Engineer: The target is spermidine synthase.
Target sequence: MEIKIDVPVGKKGIWEIDEFEISERQAQEFNMRALFQFSSSNSDRRVEAGTYKRLVRDGKDTIMSNTPAEINDCAHFIRMAHGKVLINGLGLGVVLTAILKKKEIKSVVVIEKEKDVIDLVAPTFKDKRLTIINEDAYEYKPPKGERYDFVWHDIWDDLCSDNLELMGKLHRKYGRRTSWQDSWGKLICLHQRTR
Starting nanobody sequence: QVQLVESGGGLVQAGGSLRLACIASGRTSSIHVMAWFRQAPGKEREFVAAITRKTGNTYYGESVKGRFTISRDNAKNTVYLQMNRLKPEDTAVYFCAAAGKTRYIGLFPFFVSFWGQGTQVTVSS

Co-folded model of the target and the binder:
Amino acid sequence: MEIKIDVPVGKKGIWEIDEFEISERQAQEFNMRALFQFSSSNSDRRVEAGTYKRLVRDGKDTIMSNTPAEINDCAHFIRMAHGKVLINGLGLGVVLTAILKKKEIKSVVVIEKEKDVIDLVAPTFKDKRLTIINEDAYEYKPPKGERYDFVWHDIWDDLCSDNLELMGKLHRKYGRRTSWQDSWGKLICLHQRTR
Amino acid sequence: QVQLVESGGGLVQAGGSLRLACIASGRTSSIHVMAWFRQAPGKEREFVAAITRKTGNTYYGESVKGRFTISRDNAKNTVYLQMNRLKPEDTAVYFCAAAGKTRYIGLFPFFVSFWGQGTQVTVSS
């Protein structure tokens, strides 16, 4: 699955969006490491040579990219999603770009804690179905009685088993509001916990 | 804001061993991953090994797996690269690298935040 994003390069506060290139040799090297170092998960973490965008925090934390590896982490949600959707985490807008192409999406609410990320990314999206809310995912209170067909949680900046407890908090929060929810990296974090 | 200083490079005969060290200073709390890269003349910089600061998970390039071991001493903000069964093709400048938080450690060098100056390793036949 390939997703091209129109979000421009730029900087706001400590947040930056830039471009980078992956050569064929670099892609082969990454794919070899990913095959052997993540093979116990269902995630397909391969990449191809090409030009990509990334979201960088404070000049040092690479939070997201639109590489095939990151897109594949979200592919199941992207394929399944329809109706009313809530997404915790805006990032580069990769997931958002993909699901807004689908006619079966009726509405999308995105909760993003970082105002500067919203300022960099949100202006690219001109869709009446979309609402972006600047709030902490744990603090946001959906309207009383509001239900969603799909809820996706993606607010973590690393793969750490400690994230499982935080995922649990969000899953409990939305448990009576949706029949389907999932979190980025959950299966990989479960695998790390059993080691 | 973060400085990385390598040591332990030098000349060694094929089959021998060498241990590199890299000491981080400055805002070291911003470091989430430490790594080694190498670059031979006329070649692209190649990933060698990485270790996560918090969990100690290790990652290796295919050409060094089984021969090299990365380790850490968080109290000293230091990582080590134990290089065993050295071959002439291991000859390169070895660079210490550090990264902030990232979800995809294997995408080096694109996620490296800080580089050391490098140390020469030469393996003679």

Analyst: Every structure and every effect discussed here was computed from models of the interface; none was measured at the bench.

Engineer: Counting residues straight along each chain, the first candidate is Y59F/F110Y. In CDR2, Y59 rests against the target's Q37 and F38. In CDR3, F110 lies against F20, I22 and Q26, and its backbone H-bonds to R54. What does the double substitution do to the strength of the complex?

Analyst: It is predicted to weaken it, so the starting design remains the incumbent. F59 keeps only a light touch on Q37. Y110 holds F20, Q26 and the R54 bond but leaves I22. Elsewhere, the binder's K54 loses its salt bridge with the target's D162, which may explain part of the drop. The two substitutions can't be separated.

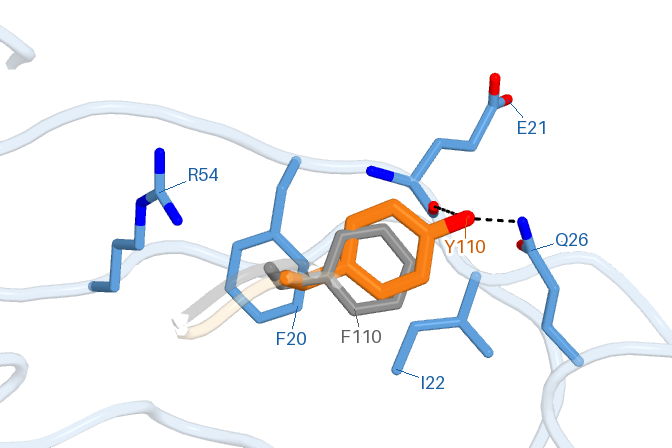
Close-up of F110Y, with the old side chain in gray, the new one in orange and target residues F20, E21, I22, Q26 and R54 in blue. In every panel, a dashed line is a polar contact in that particular model; the description keeps to bonds found in a majority of the models.

Engineer: Next is G106L/F111E, both in CDR3. G106 makes a backbone H-bond to the target's R33, and F111 sits against T62. Should this candidate bind worse than the incumbent?

Analyst: No, it is predicted to bind better, and it becomes the incumbent. L106 only grazes R33, while E111 lies lightly by R54 and T62. The binder's R103 now also H-bonds to the backbone of I63 and reaches E70. A plausible reason is that an acid at 111 suits the nearby positive R54, though neither substitution is isolated.

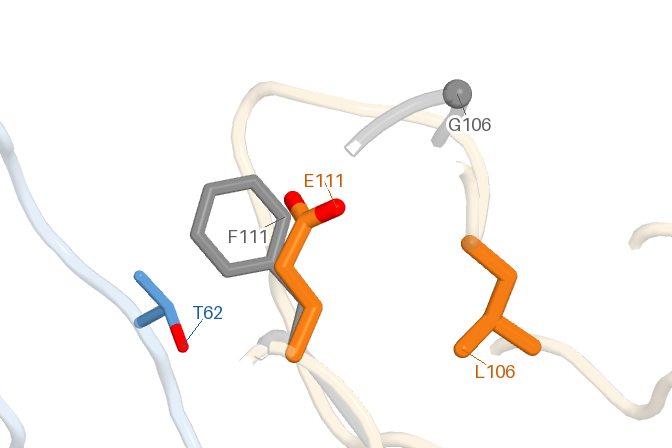
Close-up of G106L and F111E, with the old binder laid onto the new pose and target residue T62 drawn.

Engineer: Now R103F/F110S. R103, in CDR3, forms salt bridges with the target's E70 and D154. Its side chain H-bonds to the backbones of I63 and W156, its own backbone bonds to R45, and it also lies against W184. F110 touches F20 and R54, with a backbone H-bond to R54. For my report, what is the expected effect on binding?

Analyst: Binding is expected to diminish greatly, and the incumbent stays. The model finds no dependable placement, so new contacts can't be read. Phenylalanine has no charge to offer E70 and D154, which probably matters.

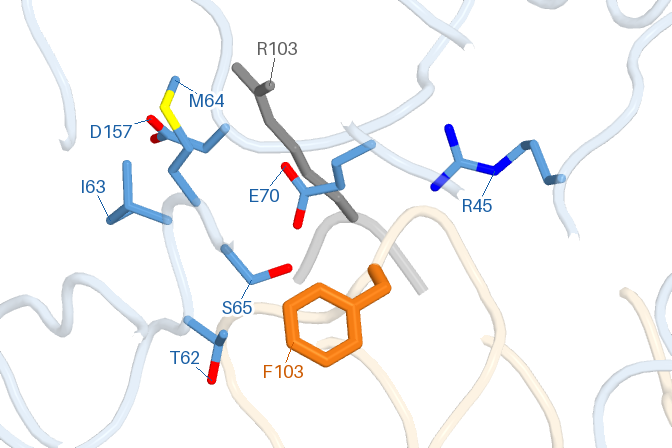
Close-up of R103F, with the variant laid onto the earlier design's pose and target residues R45, T62, I63, M64, S65, E70 and D157 drawn.

Engineer: Then T102V/Y104N, also in CDR3. T102 lightly meets the target's T62, D157 and D158. Y104 covers F30, A69 and E70 and H-bonds to T67. What happens to the strength of the complex?

Analyst: The model weakens it, so the incumbent is kept. V102 stays near the same residues and adds L159, while N104 keeps only F30. R103 shifts, gaining I63 and M64 contacts but losing its bond to the backbone of W156. Nonpolar valine beside two aspartates may be a poor match, but the pair leaves this open.

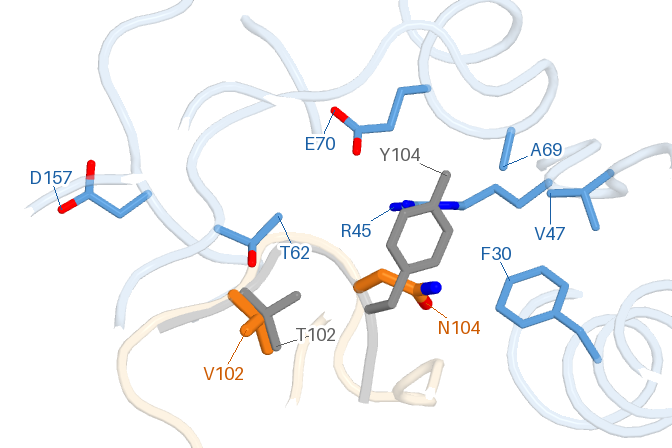
Close-up of Y104N and T102V, with target residues F30, R45, V47, T62, A69, E70 and D157 drawn.

Engineer: The next candidate is R103L/S113Y. R103 has the contacts already described. S113, late in CDR3, sits on the target's K60 and its side chain H-bonds to that residue's backbone. Should I expect weaker binding than the incumbent's?

Analyst: Yes, far weaker by prediction, and the incumbent stands. Again no trustworthy pose emerges. Leucine, like phenylalanine, cannot replace arginine's charge, a likely contributor.

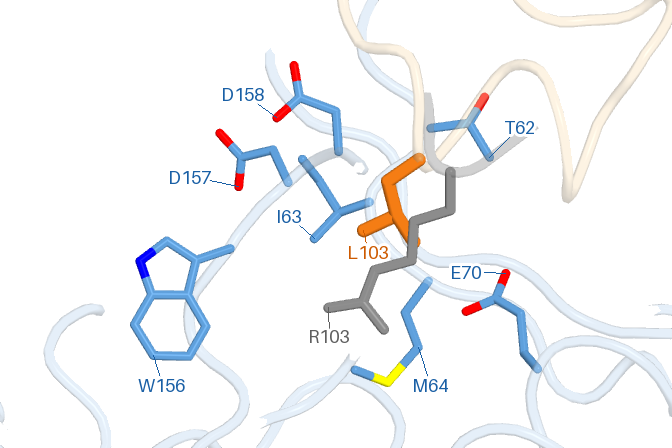
Close-up of R103L, with the variant laid onto the earlier design's pose and target residues T62, I63, M64, E70, W156, D157 and D158 drawn.

Engineer: What about F108M/P109E in CDR3? F108 nestles against the target's I22, F30 and V47, and P109 lightly meets Q26. In short, what is the expected effect?

Analyst: Expected to enhance binding, so this is the new incumbent. M108 keeps all three contacts, and E109 H-bonds to Q26. The binder's F114 also settles against K60. Swapping proline for a polar side chain beside polar Q26 probably helps, though the substitutions came together.

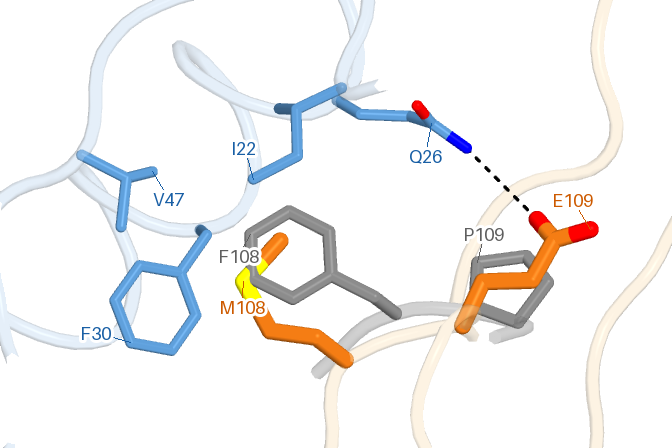
Close-up of F108M and P109E, with target residues I22, Q26, F30 and V47 drawn.

Engineer: Consider L106I/L107I/E111D. L106 now fits against the target's F30, R33, A34 and Q37. Both leucines make backbone H-bonds to R33, and E111 rests on T62. What does this do to the complex?

Analyst: It is predicted to weaken it, and the incumbent is unchanged. I106 keeps its four neighbours, but both backbone bonds to R33 disappear. D111 makes only slight contact with T62, perhaps because aspartate is shorter than glutamate. No single substitution can be blamed.

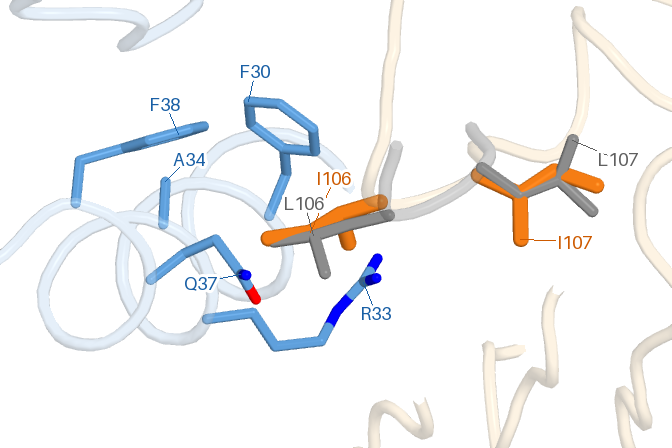
Close-up of L106I and L107I, with target residues F30, R33, A34, Q37 and F38 drawn.

Engineer: Next, Y104R/I105S. Y104 touches the target's F30, A69 and E70 and H-bonds to T67, while I105 sits on F38 and L159. Would this CDR3 candidate bind worse than the incumbent?

Analyst: Yes, much worse in the predictions, so it is dropped. The modelled pose is too uncertain to read. Small, polar serine is a poor stand-in for isoleucine beside F38 and L159, which may contribute.

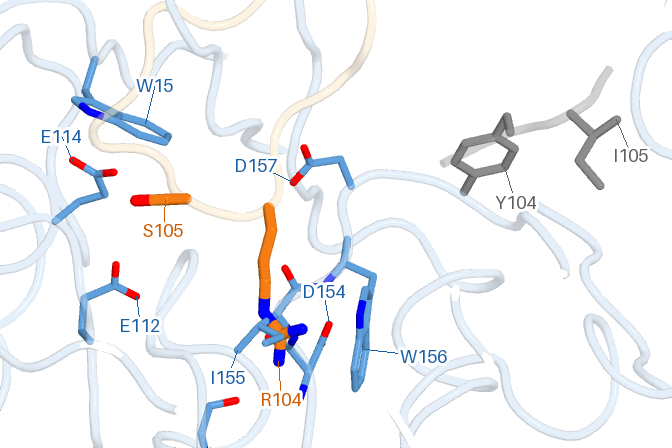
Close-up of Y104R and I105S, with the variant laid onto the earlier design's pose and target residues W15, N88, E112, E114, D154, I155, W156 and D157 drawn.

Engineer: And Y59H/R103F? Y59 now only brushes the target's Q37, while R103 keeps its salt bridges to E70 and D154. What effect should I report?

Analyst: A large expected loss of binding, with the incumbent retained. No reliable contacts emerge. The missing charge at 103 is again a reasonable suspect; the share due to H59 is unknown.

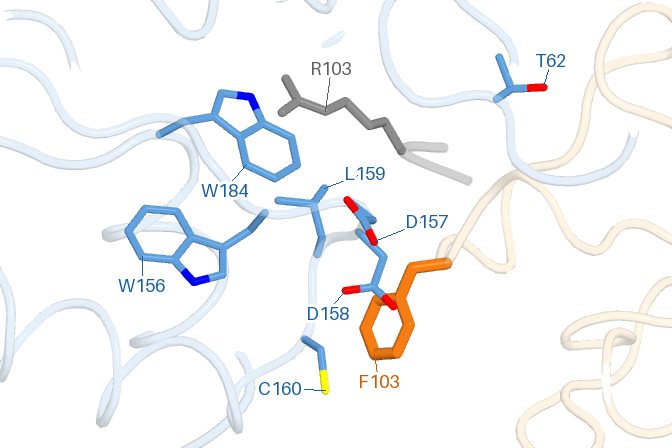
Close-up of R103F, with the variant laid onto the earlier design's pose and target residues T62, W156, D157, D158, L159, C160 and W184 drawn.

Engineer: Now L106F/S113K. L106 has the same four neighbours and backbone bond to the target's R33. S113 lies on K60, its side chain H-bonding to the backbones of G59 and K60. Does the complex get stronger or weaker?

Analyst: Weaker, by prediction, so the incumbent remains. F106 keeps its neighbours and adds F38, but loses the R33 bond. K113 touches V56, G59 and K60 and comes close to R54. Placing a positive charge near two others is a likely drawback.

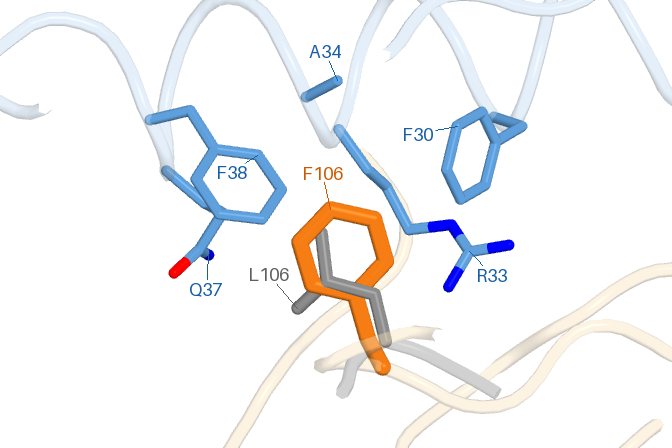
Close-up of L106F, with target residues F30, R33, A34, Q37 and F38 drawn.

Engineer: F110Y returns, this time as F110Y/S113A. F110 now meets the target's F20, T62, S65 and T67, with its backbone bonded to R54; S113 is as before. Should it bind worse than the incumbent?

Analyst: No, better, according to the model, and it takes over as incumbent. Y110 touches F20 and R54 and keeps the backbone bond. A113 still rests on K60 but gives up the serine's H-bonds. The contacts don't explain the gain.

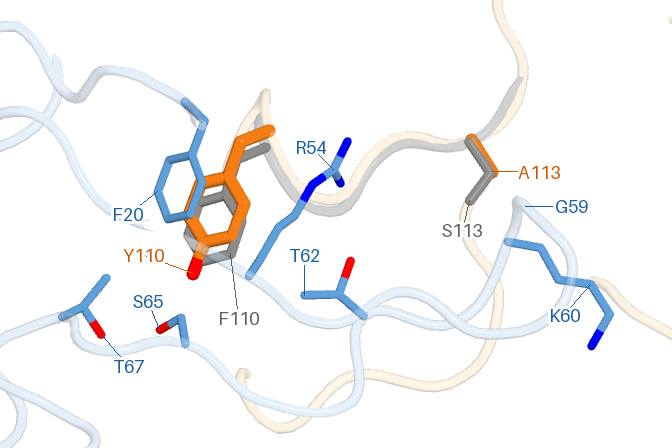
Close-up of F110Y and S113A, with target residues F20, R54, G59, K60, T62, S65 and T67 drawn.

Engineer: Next comes R27H/R103L/F114Q. R27, in CDR1, lightly meets the target's D58. R103 retains its polar network and also touches I63 and M64, and F114 lies on K60. What is the short answer on binding?

Analyst: Expected to diminish it greatly; the incumbent stays. The pose shifts. L103 lands on R45, L159, W184 and I188, H27 has no lasting contact, and Q114 only skims K60. Losing arginine's charge opposite E70 and D154 is the likeliest problem, though three substitutions are mixed.

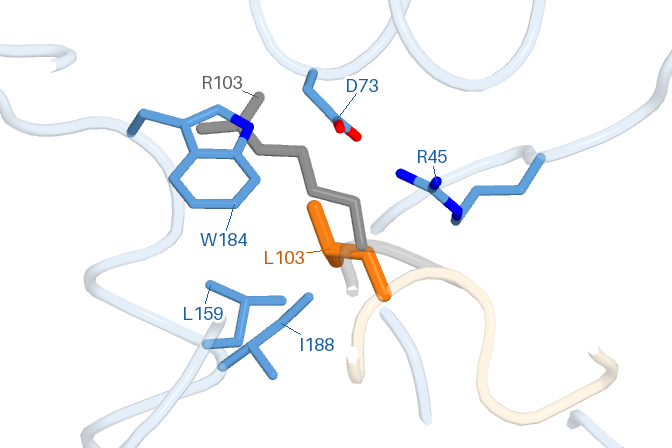
Close-up of R103L, with the old binder laid onto the new pose and target residues R45, D73, L159, W184 and I188 drawn.

Engineer: What does R103Y/L106Y do to the strength of the complex? R103 is as just described, and L106 still fits against the target's F30, R33, A34 and Q37.

Analyst: It weakens it severely in the predictions, so nothing is carried forward. No dependable pose results. Tyrosine is polar but lacks arginine's positive charge, a probable factor.

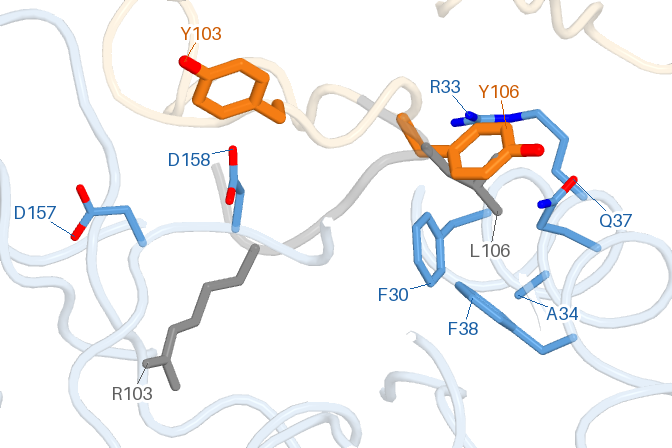
Close-up of R103Y and L106Y, with the variant laid onto the earlier design's pose and target residues F30, R33, A34, Q37, F38, D157 and D158 drawn.

Engineer: Then T52R/N57T/Y104N. T52 and N57, in CDR2, have no steady target contact. Y104 touches the target's F30, R45, A69 and E70 and H-bonds to T67. Is this one likely to bind worse than the incumbent?

Analyst: No, it is predicted to bind better, and it becomes the incumbent. R52 and T57 still have no steady contact. N104 keeps F30 and H-bonds to R45, a bond absent when Y104N was paired with T102V. That may help, but the trio hides each share.

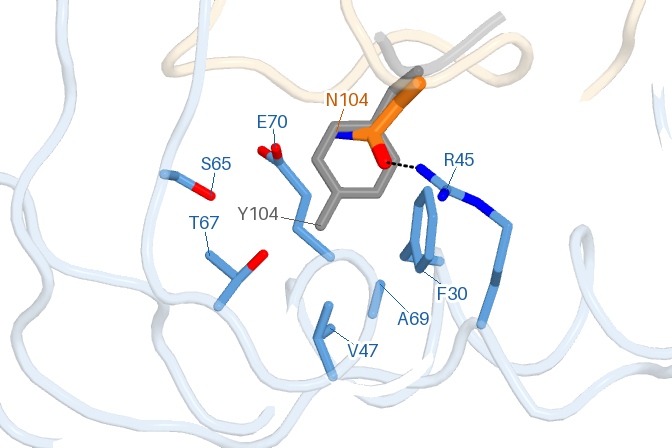
Close-up of Y104N, with target residues F30, R45, V47, S65, T67, A69 and E70 drawn.

Engineer: Next, R103M/L106M. R103 keeps its salt bridges to the target's E70 and D154, and L106 now reaches F38 as well as F30, R33, A34 and Q37. What is the expected effect?

Analyst: A large loss of binding is expected, and the incumbent stands. M103 keeps the backbone bond to R45 and touches E70 and W184, but the salt bridges are gone. M106 loses F38 and regains a backbone bond to R33. R52 gains a salt bridge with D158, evidently not enough to compensate for the uncharged residue at 103.

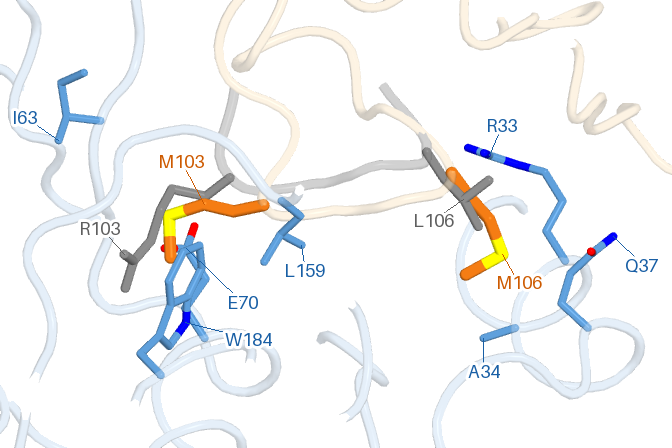
Close-up of R103M and L106M, with target residues R33, A34, Q37, I63, E70, L159 and W184 drawn.

Engineer: And N104H/L106M/A113G? N104 touches the target's F30 and H-bonds to R45, L106 has its five neighbours, and A113 rests on K60. What does this do to the complex?

Analyst: The predictions weaken it, so the incumbent holds. H104 repeats both N104 contacts, M106 again trades F38 for a backbone bond to R33, and G113 only skims G59 and K60. Glycine has no side chain to cover K60, a possible contributor.

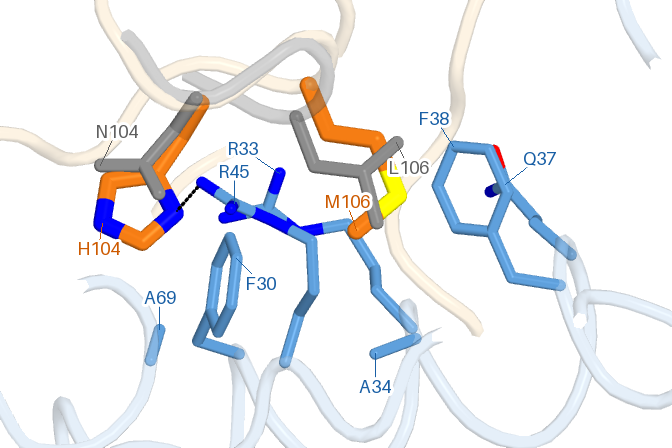
Close-up of L106M and N104H, with target residues F30, R33, A34, Q37, F38, R45 and A69 drawn.

Engineer: Which candidate is best overall?

Analyst: The one that brought in T52R/N57T/Y104N, on top of G106L/F111E, F108M/P109E and F110Y/S113A. It is predicted to bind far better than the starting design.
Best design sequence: QVQLVESGGGLVQAGGSLRLACIASGRTSSIHVMAWFRQAPGKEREFVAAIRRKTGTTYYGESVKGRFTISRDNAKNTVYLQMNRLKPEDTAVYFCAAAGKTRNILLMEYEVAFWGQGTQVTVSS

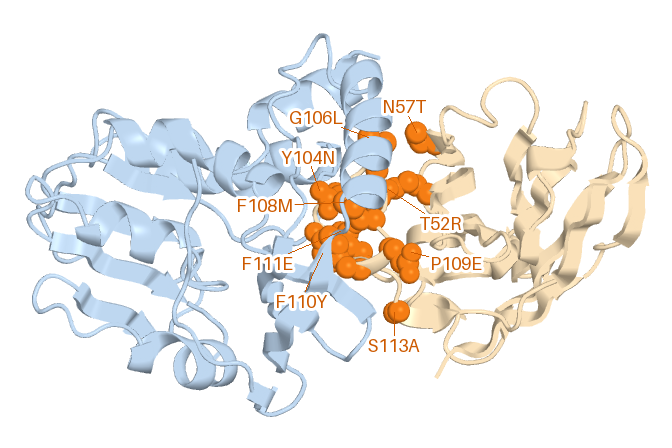
The whole final complex, with the target in pale blue, the binder in pale orange and the side chains that differ from the start as orange spheres.

Engineer: What does this target want from a binder?

Analyst: The predictions favor a CDR3 built around R103, whose positive charge answers E70 and D154. Phenylalanine, leucine, tyrosine and methionine there all came with large losses, always alongside other substitutions. Nearby, K101 pairs with D157, and in CDR2 K54 pairs with D162; neither was varied, but both charges look worth keeping.

Position 106 favors leucine against F30, R33, A34, Q37 and F38; isoleucine, phenylalanine, tyrosine and methionine appeared only in losing combinations. Oily side chains also suit 105, by F38 and L159, and 108, by I22 and F30. At 110, tyrosine lost in one pairing and won in another, so its value depends on context. Glutamate fits at 111, and the shorter aspartate came with a loss.

At 113, small alanine is favored beside K60. Avoid lysine there, close to R54 and K60; tyrosine and glycine also sat in losing sets. Asparagine at 104 is promising but has a mixed record. Above all, avoid giving up the charge at 103, and test substitutions singly where these combinations leave the credit unclear.